# Editing a nanobody against MsrB

The target is bacterial peptide methionine sulfoxide reductase MsrB, an enzyme that repairs oxidized methionine in proteins.

Target sequence: MPRQDEAVAQDKSGDVEKVTIVEVASDGTTKGAVTVDKVVRTKEEWKERLTDEQYYVTREKGTERAFTGKYNKHYEDGVYKCIGCGTPLFASGTKYESGTGWPSFYEPVAEENIDEKMDLSYGMIRTEVLCKRCDAHLGHVFTDGPQPTGLRYCMNSASLDFEPEKKAPSEK

Starting nanobody (VHH): QLQLVESGGGLVQAGGSLRLSCTASGSVGIAGWFRQGPGKEREFVAYIRYRDDLTYYADSVKGRFTISRDNAKNTLYLQMNSLKSEDTAVYYCAATDKNNGEYQVWGKGTRVTVSS

Predicted complex (target, then binder):
Amino acid sequence: MPRQDEAVAQDKSGDVEKVTIVEVASDGTTKGAVTVDKVVRTKEEWKERLTDEQYYVTREKGTERAFTGKYNKHYEDGVYKCIGCGTPLFASGTKYESGTGWPSFYEPVAEENIDEKMDLSYGMIRTEVLCKRCDAHLGHVFTDGPQPTGLRYCMNSASLDFEPEKKAPSEK
Amino acid sequence: QLQLVESGGGLVQAGGSLRLSCTASGSVGIAGWFRQGPGKEREFVAYIRYRDDLTYYADSVKGRFTISRDNAKNTLYLQMNSLKSEDTAVYYCAATDKNNGEYQVWGKGTRVTVSS
Repeated sequence: MPRQDEAVAQDKSGDVEKVTIVEVASDGTTKGAVTVDKVVRTKEEWKERLTDEQYYVTREKGTERAFTGKYNKHYEDGVYKCIGCGTPLFASGTKYESGTGWPSFYEPVAEENIDEKMDLSYGMIRTEVLCKRCDAHLGHVFTDGPQPTGLRYCMNSASLDFEPEKKAPSEK
Repeated sequence: QLQLVESGGGLVQAGGSLRLSCTASGSVGIAGWFRQGPGKEREFVAYIRYRDDLTYYADSVKGRFTISRDNAKNTLYLQMNSLKSEDTAVYYCAATDKNNGEYQVWGKGTRVTVSS
């Protein structure tokens, strides 16, 4: 199955924006920064690629219901990637139980791979977290998380796609 | 419980300056200023994120207003310069609790009147 980022095309004339992201191995270790095309798709293209709930969350800034997402109680070793474009976002080692009913992480794999925007919806002051490469809405970041960062990246499972860690064949 | 108290409002002539203060009773994660003008809905003015001092401003105040904070006094400021009649409003501070990031409180507001 080709990667979603290989299908980047604009249906109107214009320059494709570039972004820098950090690639990681399935164990969360960095492979280094790369400059790639931003993933921009039409509403129809996203609907064709995403389930209704994934579209609602990532493209319409929806929030999945607490305690319903498939990654809420998921603690396998690996990397959580953006469901829209495959950009690595969070490593399993930073995932923790917050009691909120949403998957929670205390830091991303790289700050380059996310954007943060002010969110004033619902009369609240919050910081929205988006995928750097495709602008998918992922969730919010709060200041009530654990050490070492004190941060809680409160993510929607519907915005994430988990890649299990692969054991190296050169095991010693 | 986190509580917020604004001060510093008053009457000022157009082109003038005023500084608002908002003192918090506890630890703050994110804080900001909102305002409600006569017959208008409450609107965002500026915010500051305490963990890294990242600031954001509404387009209508960018370049004229500066949000800042003093950790020792647990106080948020809004420095308002080049005031215009359309800045007339009740100004409210709002803040989230650092240790419960989904809990947010509002101050009671301080009135700013800009005369021509």

Numbering runs sequentially along each chain, without an antibody scheme. The site on MsrB spans strands and loops. Met118, Leu120 and Ile125 form a hydrophobic patch, which the nanobody covers with Ile30, Phe34, Phe44, Tyr47 and Tyr56. The target's Phe142, Thr143, Asp144 and Arg152 offer a more polar surface to the nanobody's CDR3 loop.

All structures and binding outcomes here are computed predictions, with no measurements behind them. Each round edits the working design, meaning the best so far, and is judged against it.

## Round 1: K98E

The binder's Lys98, in CDR3, makes a backbone hydrogen bond to the target's Thr143. The K98E variant, built from the starting design, is predicted to be the weaker binder. Glu98 loses that bond and only grazes Thr143 and Asp144. A carboxylate may be unwelcome so near the target's aspartate.

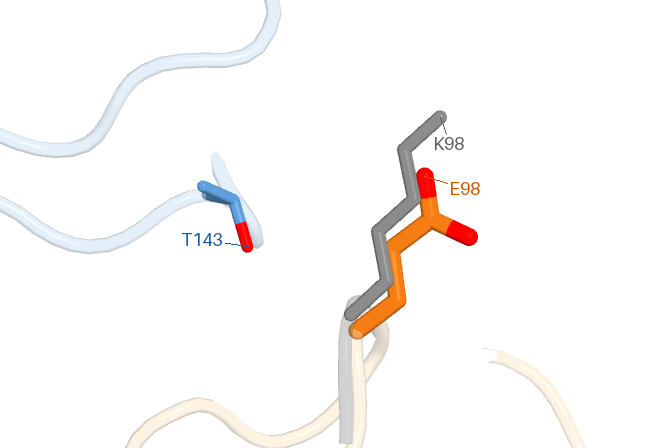
K98E beside the target's Thr143, with the old side chain in gray, the new one in orange and the target in blue. Here and below, any dashes link polar atoms that lie close in one sampled model; the text follows the consensus of the predictions, so the two can differ.

## Round 2: D97L

The binder's Asp97 has only marginal contact with the target's Thr143. The D97L edit seems to hurt predicted binding badly. The variant has no reliable bound model, and so slight a contact does not explain the loss. Perhaps the aspartate helps shape CDR3.

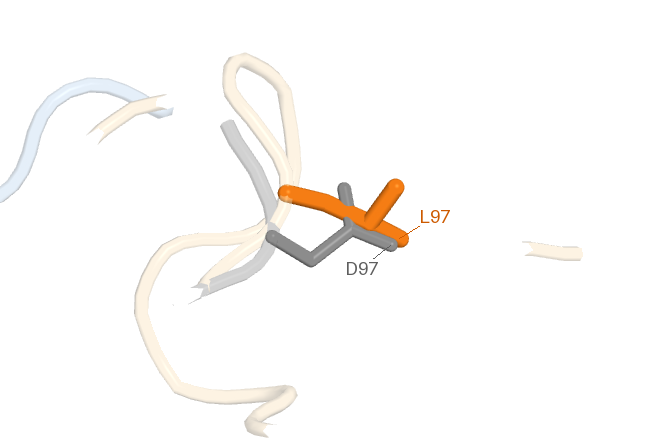
The D97L edit, with no target residue near enough to be drawn.

## Round 3: E102Q

The binder's Glu102 rests against the target's Phe142 and forms a salt bridge with Arg152. If E102Q is introduced, the prediction is impaired binding. The variant cannot be placed with confidence, but glutamine keeps roughly the same shape without the charge, which suggests that the salt bridge matters.

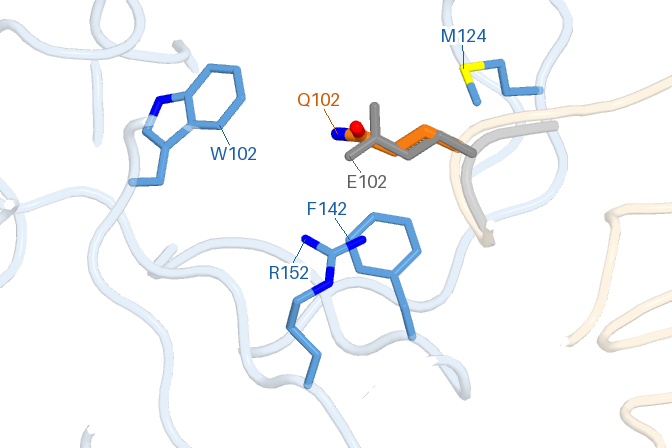
E102Q among the target's Trp102, Met124, Phe142 and Arg152.

## Round 4: G32K

G32K puts a long, charged side chain on the binder's Gly32, which just brushes the target's Ile125. The edit is computed to be strongly affinity-reducing. No convincing complex emerges, possibly because lysine finds no room against the hydrophobic patch.

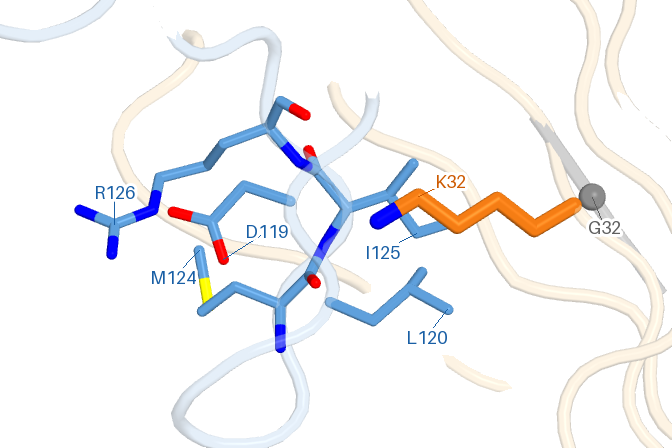
G32K laid onto the earlier design's pose, with the target's Asp119, Leu120, Met124, Ile125 and Arg126.

## Round 5: K98L

The K98L variant is built from the working design, replacing the lysine whose backbone bonds to the target's Thr143. It is predicted to bind more weakly. Leu98 keeps the bond, so the contacts leave the loss unexplained. Since glutamate also does worse, lysine's positive charge may be useful near the target's Asp144.

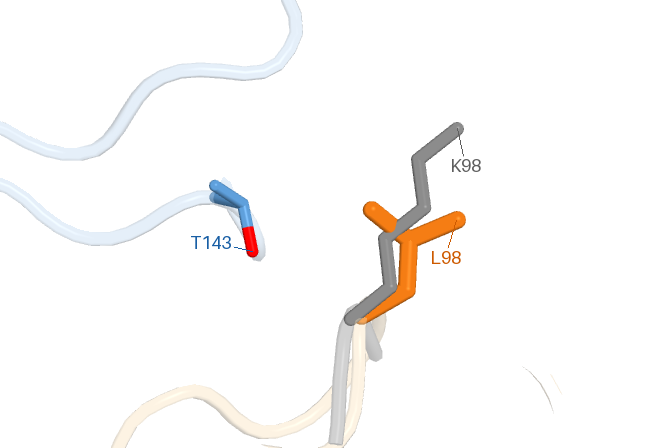
K98L next to the target's Thr143.

## Round 6: G32F

G32F places an aromatic ring at the binder's Gly32, on the fringe of the target's Ile125. The change appears to hurt modelled binding severely. The binding geometry becomes uncertain. With both charged and hydrophobic replacements faring badly, bulk is the likely problem.

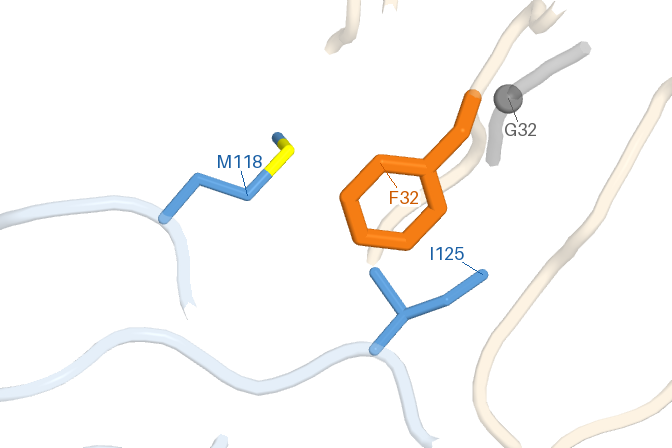
G32F with the target's Met118 and Ile125.

## Round 7: G101Y

The binder's Gly101 hydrogen-bonds through its backbone to the target's Asp144. With G101Y introduced, binding is expected to be far poorer. There is no dependable pose to inspect. Glycine can adopt backbone angles that other residues resist, and the loop may need them to reach Asp144.

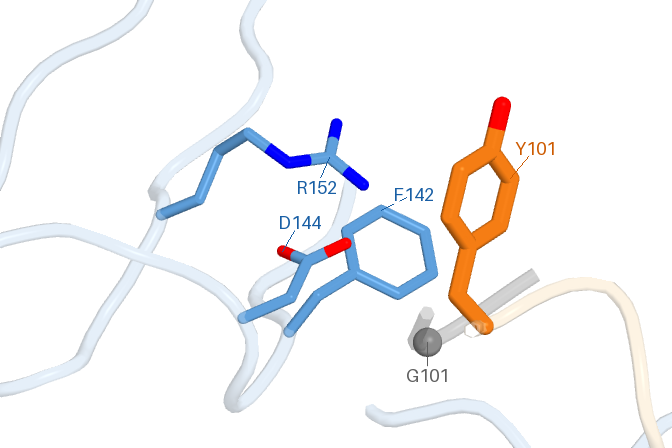
G101Y near the target's Phe142, Asp144 and Arg152.

## Round 8: Y56V

Y56V shrinks the binder's Tyr56, which lies against the target's Met118. The prediction marks it as strongly affinity-enhancing, and it enters the working design. Val56 still touches Met118, so no new contact accounts for the gain. A compact, β-branched residue may fit the methionine more comfortably or steady its own strand.

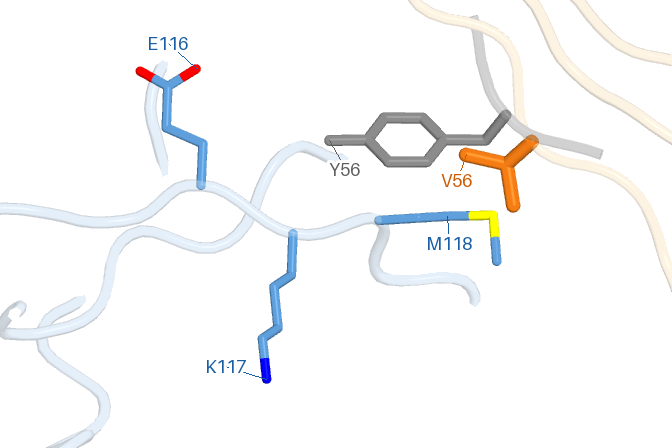
Y56V alongside the target's Glu116, Lys117 and Met118.

## Round 9: Y47F

In the working design, Tyr47 covers the target's Met118, Leu120 and Ile125. The Y47F variant built from it is predicted to be a much weaker binder. Only a hydroxyl is removed, yet the complex is no longer modelled reliably. That group may hold the ring in place through a polar interaction, although its contacts with the target show none at this stage.

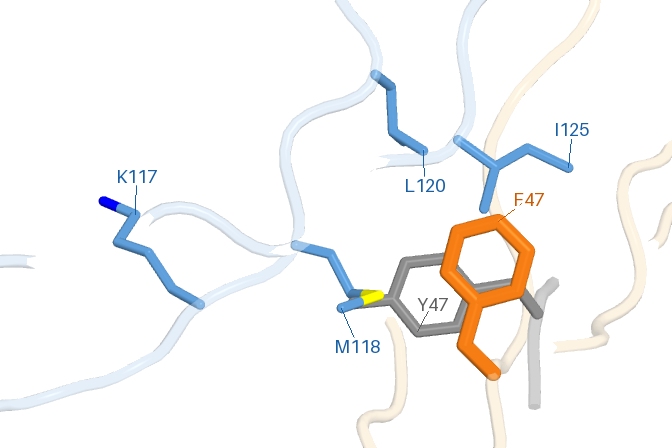
Y47F with the target's Lys117, Met118, Leu120 and Ile125.

## Round 10: N100K

The binder's Asn100 only skims the target's Asp144. The N100K edit seems to do little to predicted binding, and it is not kept. Lys100 remains just as peripheral and forms no salt bridge. An opposite charge nearby probably gains little if the side chain stays in solvent.

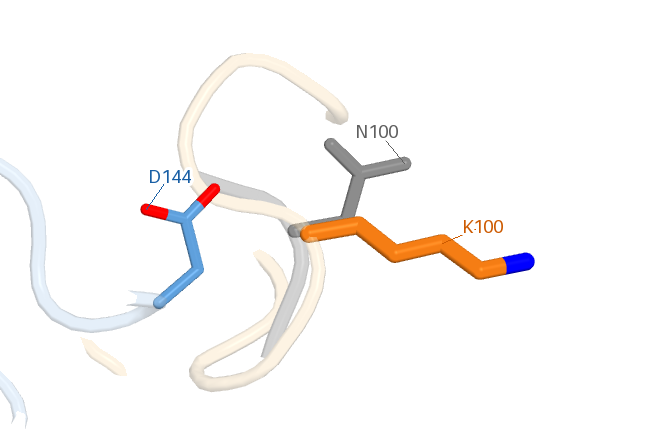
N100K beside the target's Asp144.

## Round 11: K98L

The binder's Lys98 still makes its backbone bond to the target's Thr143. If K98L is introduced now, with Val56 present, the computed verdict is a large impairment. This time Leu98 loses the bond and scarcely reaches Thr143 or Asp144. The target's Ile125 also loses packing from the binder's Tyr47 while gaining it from Gln104, suggesting a shift in how the nanobody sits.

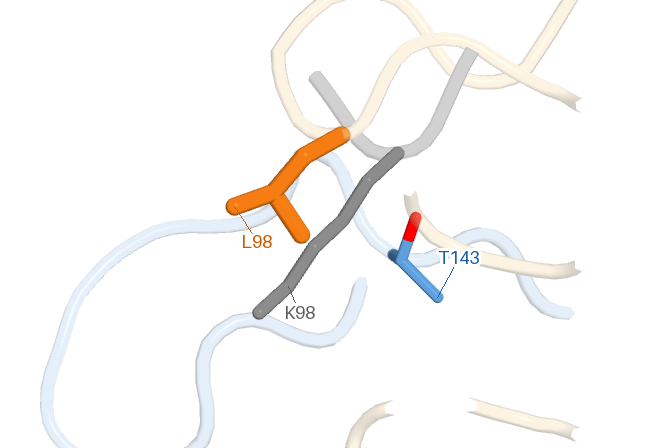
K98L in the Val56 design, with the target's Thr143.

## Round 12: E102I

E102I puts a hydrophobic residue in place of the binder's Glu102, the partner of the target's Phe142 and Arg152. It is predicted to be strongly affinity-reducing, and no trustworthy pose results. Neither isoleucine nor glutamine can pair with arginine's charge, which strengthens the case for an acid here.

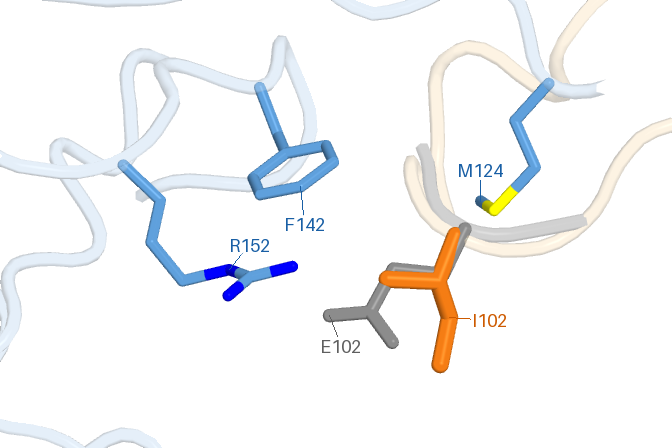
E102I near the target's Met124, Phe142 and Arg152.

## Round 13: G101H

The G101H variant is made from the working design, replacing the glycine that bonds to the target's Asp144. It is expected to be much the weaker binder. Its placement is unresolved. As with tyrosine, the ring may crowd the interface or force the loop into another shape.

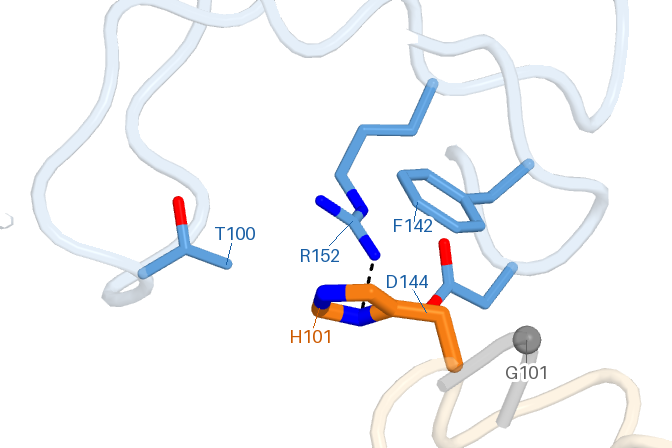
G101H with the target's Thr100, Phe142, Asp144 and Arg152.

## Round 14: I30W

The binder's Ile30, in CDR1, leans on the target's Ile125 and Arg126. The I30W edit seems to hurt computed binding greatly. Yet Trp30 contacts Ile125 and bonds to its backbone, and the binder's Tyr47 gains a hydrogen bond to the target's Thr127. These contacts do not explain the result; accommodating the large indole may cost more than they return.

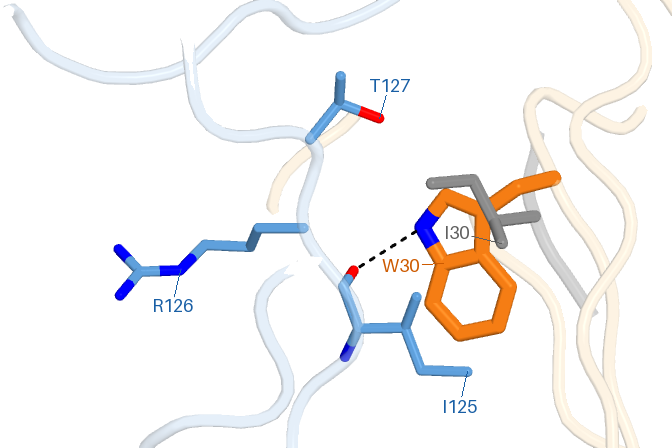
I30W against the target's Ile125, Arg126 and Thr127.

## Round 15: A94G

The binder's Ala94, at the base of CDR3, has only a glancing contact with the target's Ile125. If A94G is introduced, predicted binding falls sharply. Gly94 stays marginal, but the binder's Tyr47 loses its packing with Ile125 and Val56 with the target's Met118, while Gln104 in CDR3 settles against Ile125. The methyl group may support the surrounding binding surface.

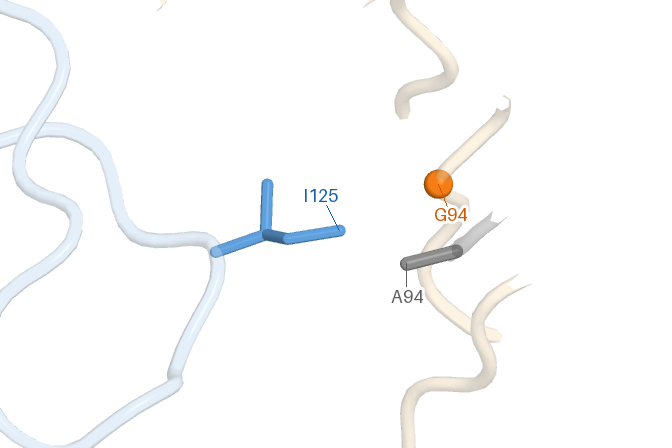
A94G near the target's Ile125.

## Round 16: I30E

I30E puts an acid in place of the binder's Ile30, which touches the target's Ile125 and Arg126. It is modelled as affinity-enhancing and joins Val56 in the working design. Glu30 keeps that packing and hydrogen-bonds to the target's Thr127. The binder's Tyr47 also bonds to Thr127, and its Gln104 gains packing with Ile125. Those secondary changes appear with tryptophan too, so the likelier advantage is a slimmer side chain whose polar tip reaches Thr127.

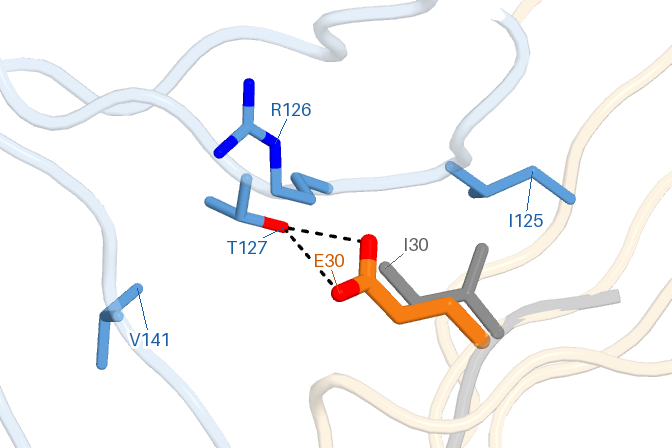
I30E with the target's Ile125, Arg126, Thr127 and Val141.

## Round 17: T96N

The binder's Thr96 sits against the target's Ile125. The T96N variant, built from the working design, is predicted to be the stronger binder and is kept. Asn96 trades that packing for a hydrogen bond to the Ile125 backbone. The binder's Glu30 gains a bond to the target's backbone at Thr127, while its Gln104 loses one at Gly123. The amide probably suits this accessible stretch of main chain better than threonine does.

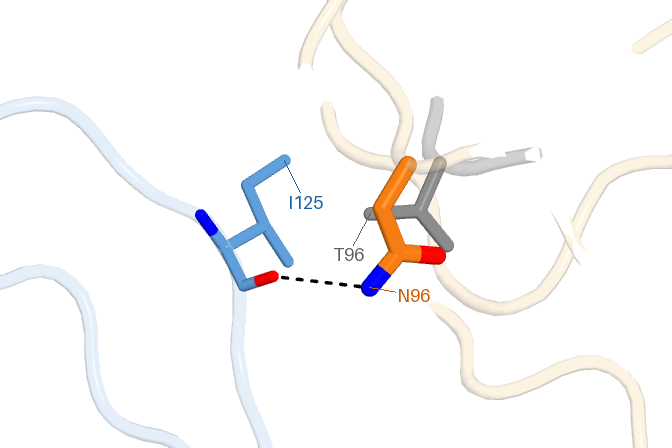
T96N beside the target's Ile125.

## The final design

The best design overall carries I30E/Y56V/T96N. It is predicted to bind far better than the starting nanobody, and its interface is modelled with confidence.

Final sequence: QLQLVESGGGLVQAGGSLRLSCTASGSVGEAGWFRQGPGKEREFVAYIRYRDDLTVYADSVKGRFTISRDNAKNTLYLQMNSLKSEDTAVYYCAANDKNNGEYQVWGKGTRVTVSS

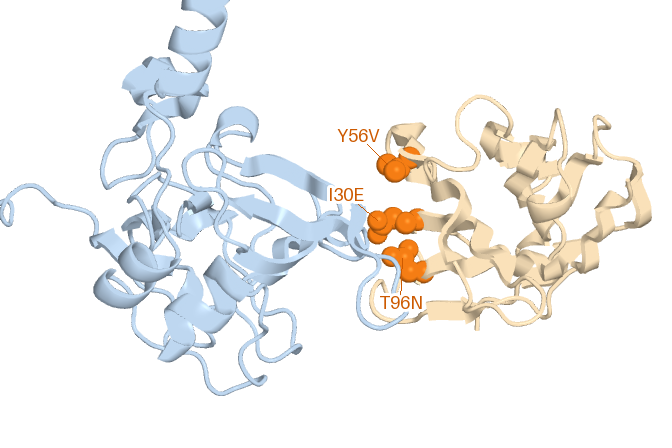
The final complex, with MsrB in pale blue, the nanobody in pale orange and the I30E/Y56V/T96N side chains as orange spheres.

## What MsrB wants from a binder

The predictions favor hydrophobic cover for the target's Met118, Leu120 and Ile125, supplied by the binder's Phe34, Phe44, Tyr47 and Val56. Position 56 does better with compact valine than with tyrosine, whereas position 47 prefers to keep its hydroxyl. Beside this patch, they favor modest polar side chains, the binder's Glu30 and Asn96, which hydrogen-bond to the target's Thr127 and the backbone of Ile125.

In CDR3, they favor an acid at 102 facing the target's Arg152, lysine at 98 by Thr143, and glycine at 101 by Asp144. The binder's Arg49 and Arg51 pair with the target's Glu116 in the final model, although, like Phe34, Phe44 and Gln104, they are untested by edits.

The predictions disfavor bulk at binder positions 32 and 101, tryptophan at 30, and loss of the charge at 98 or 102. They also favor retaining the binder's Ala94 and Asp97, which hardly meet the target but may position the residues that do.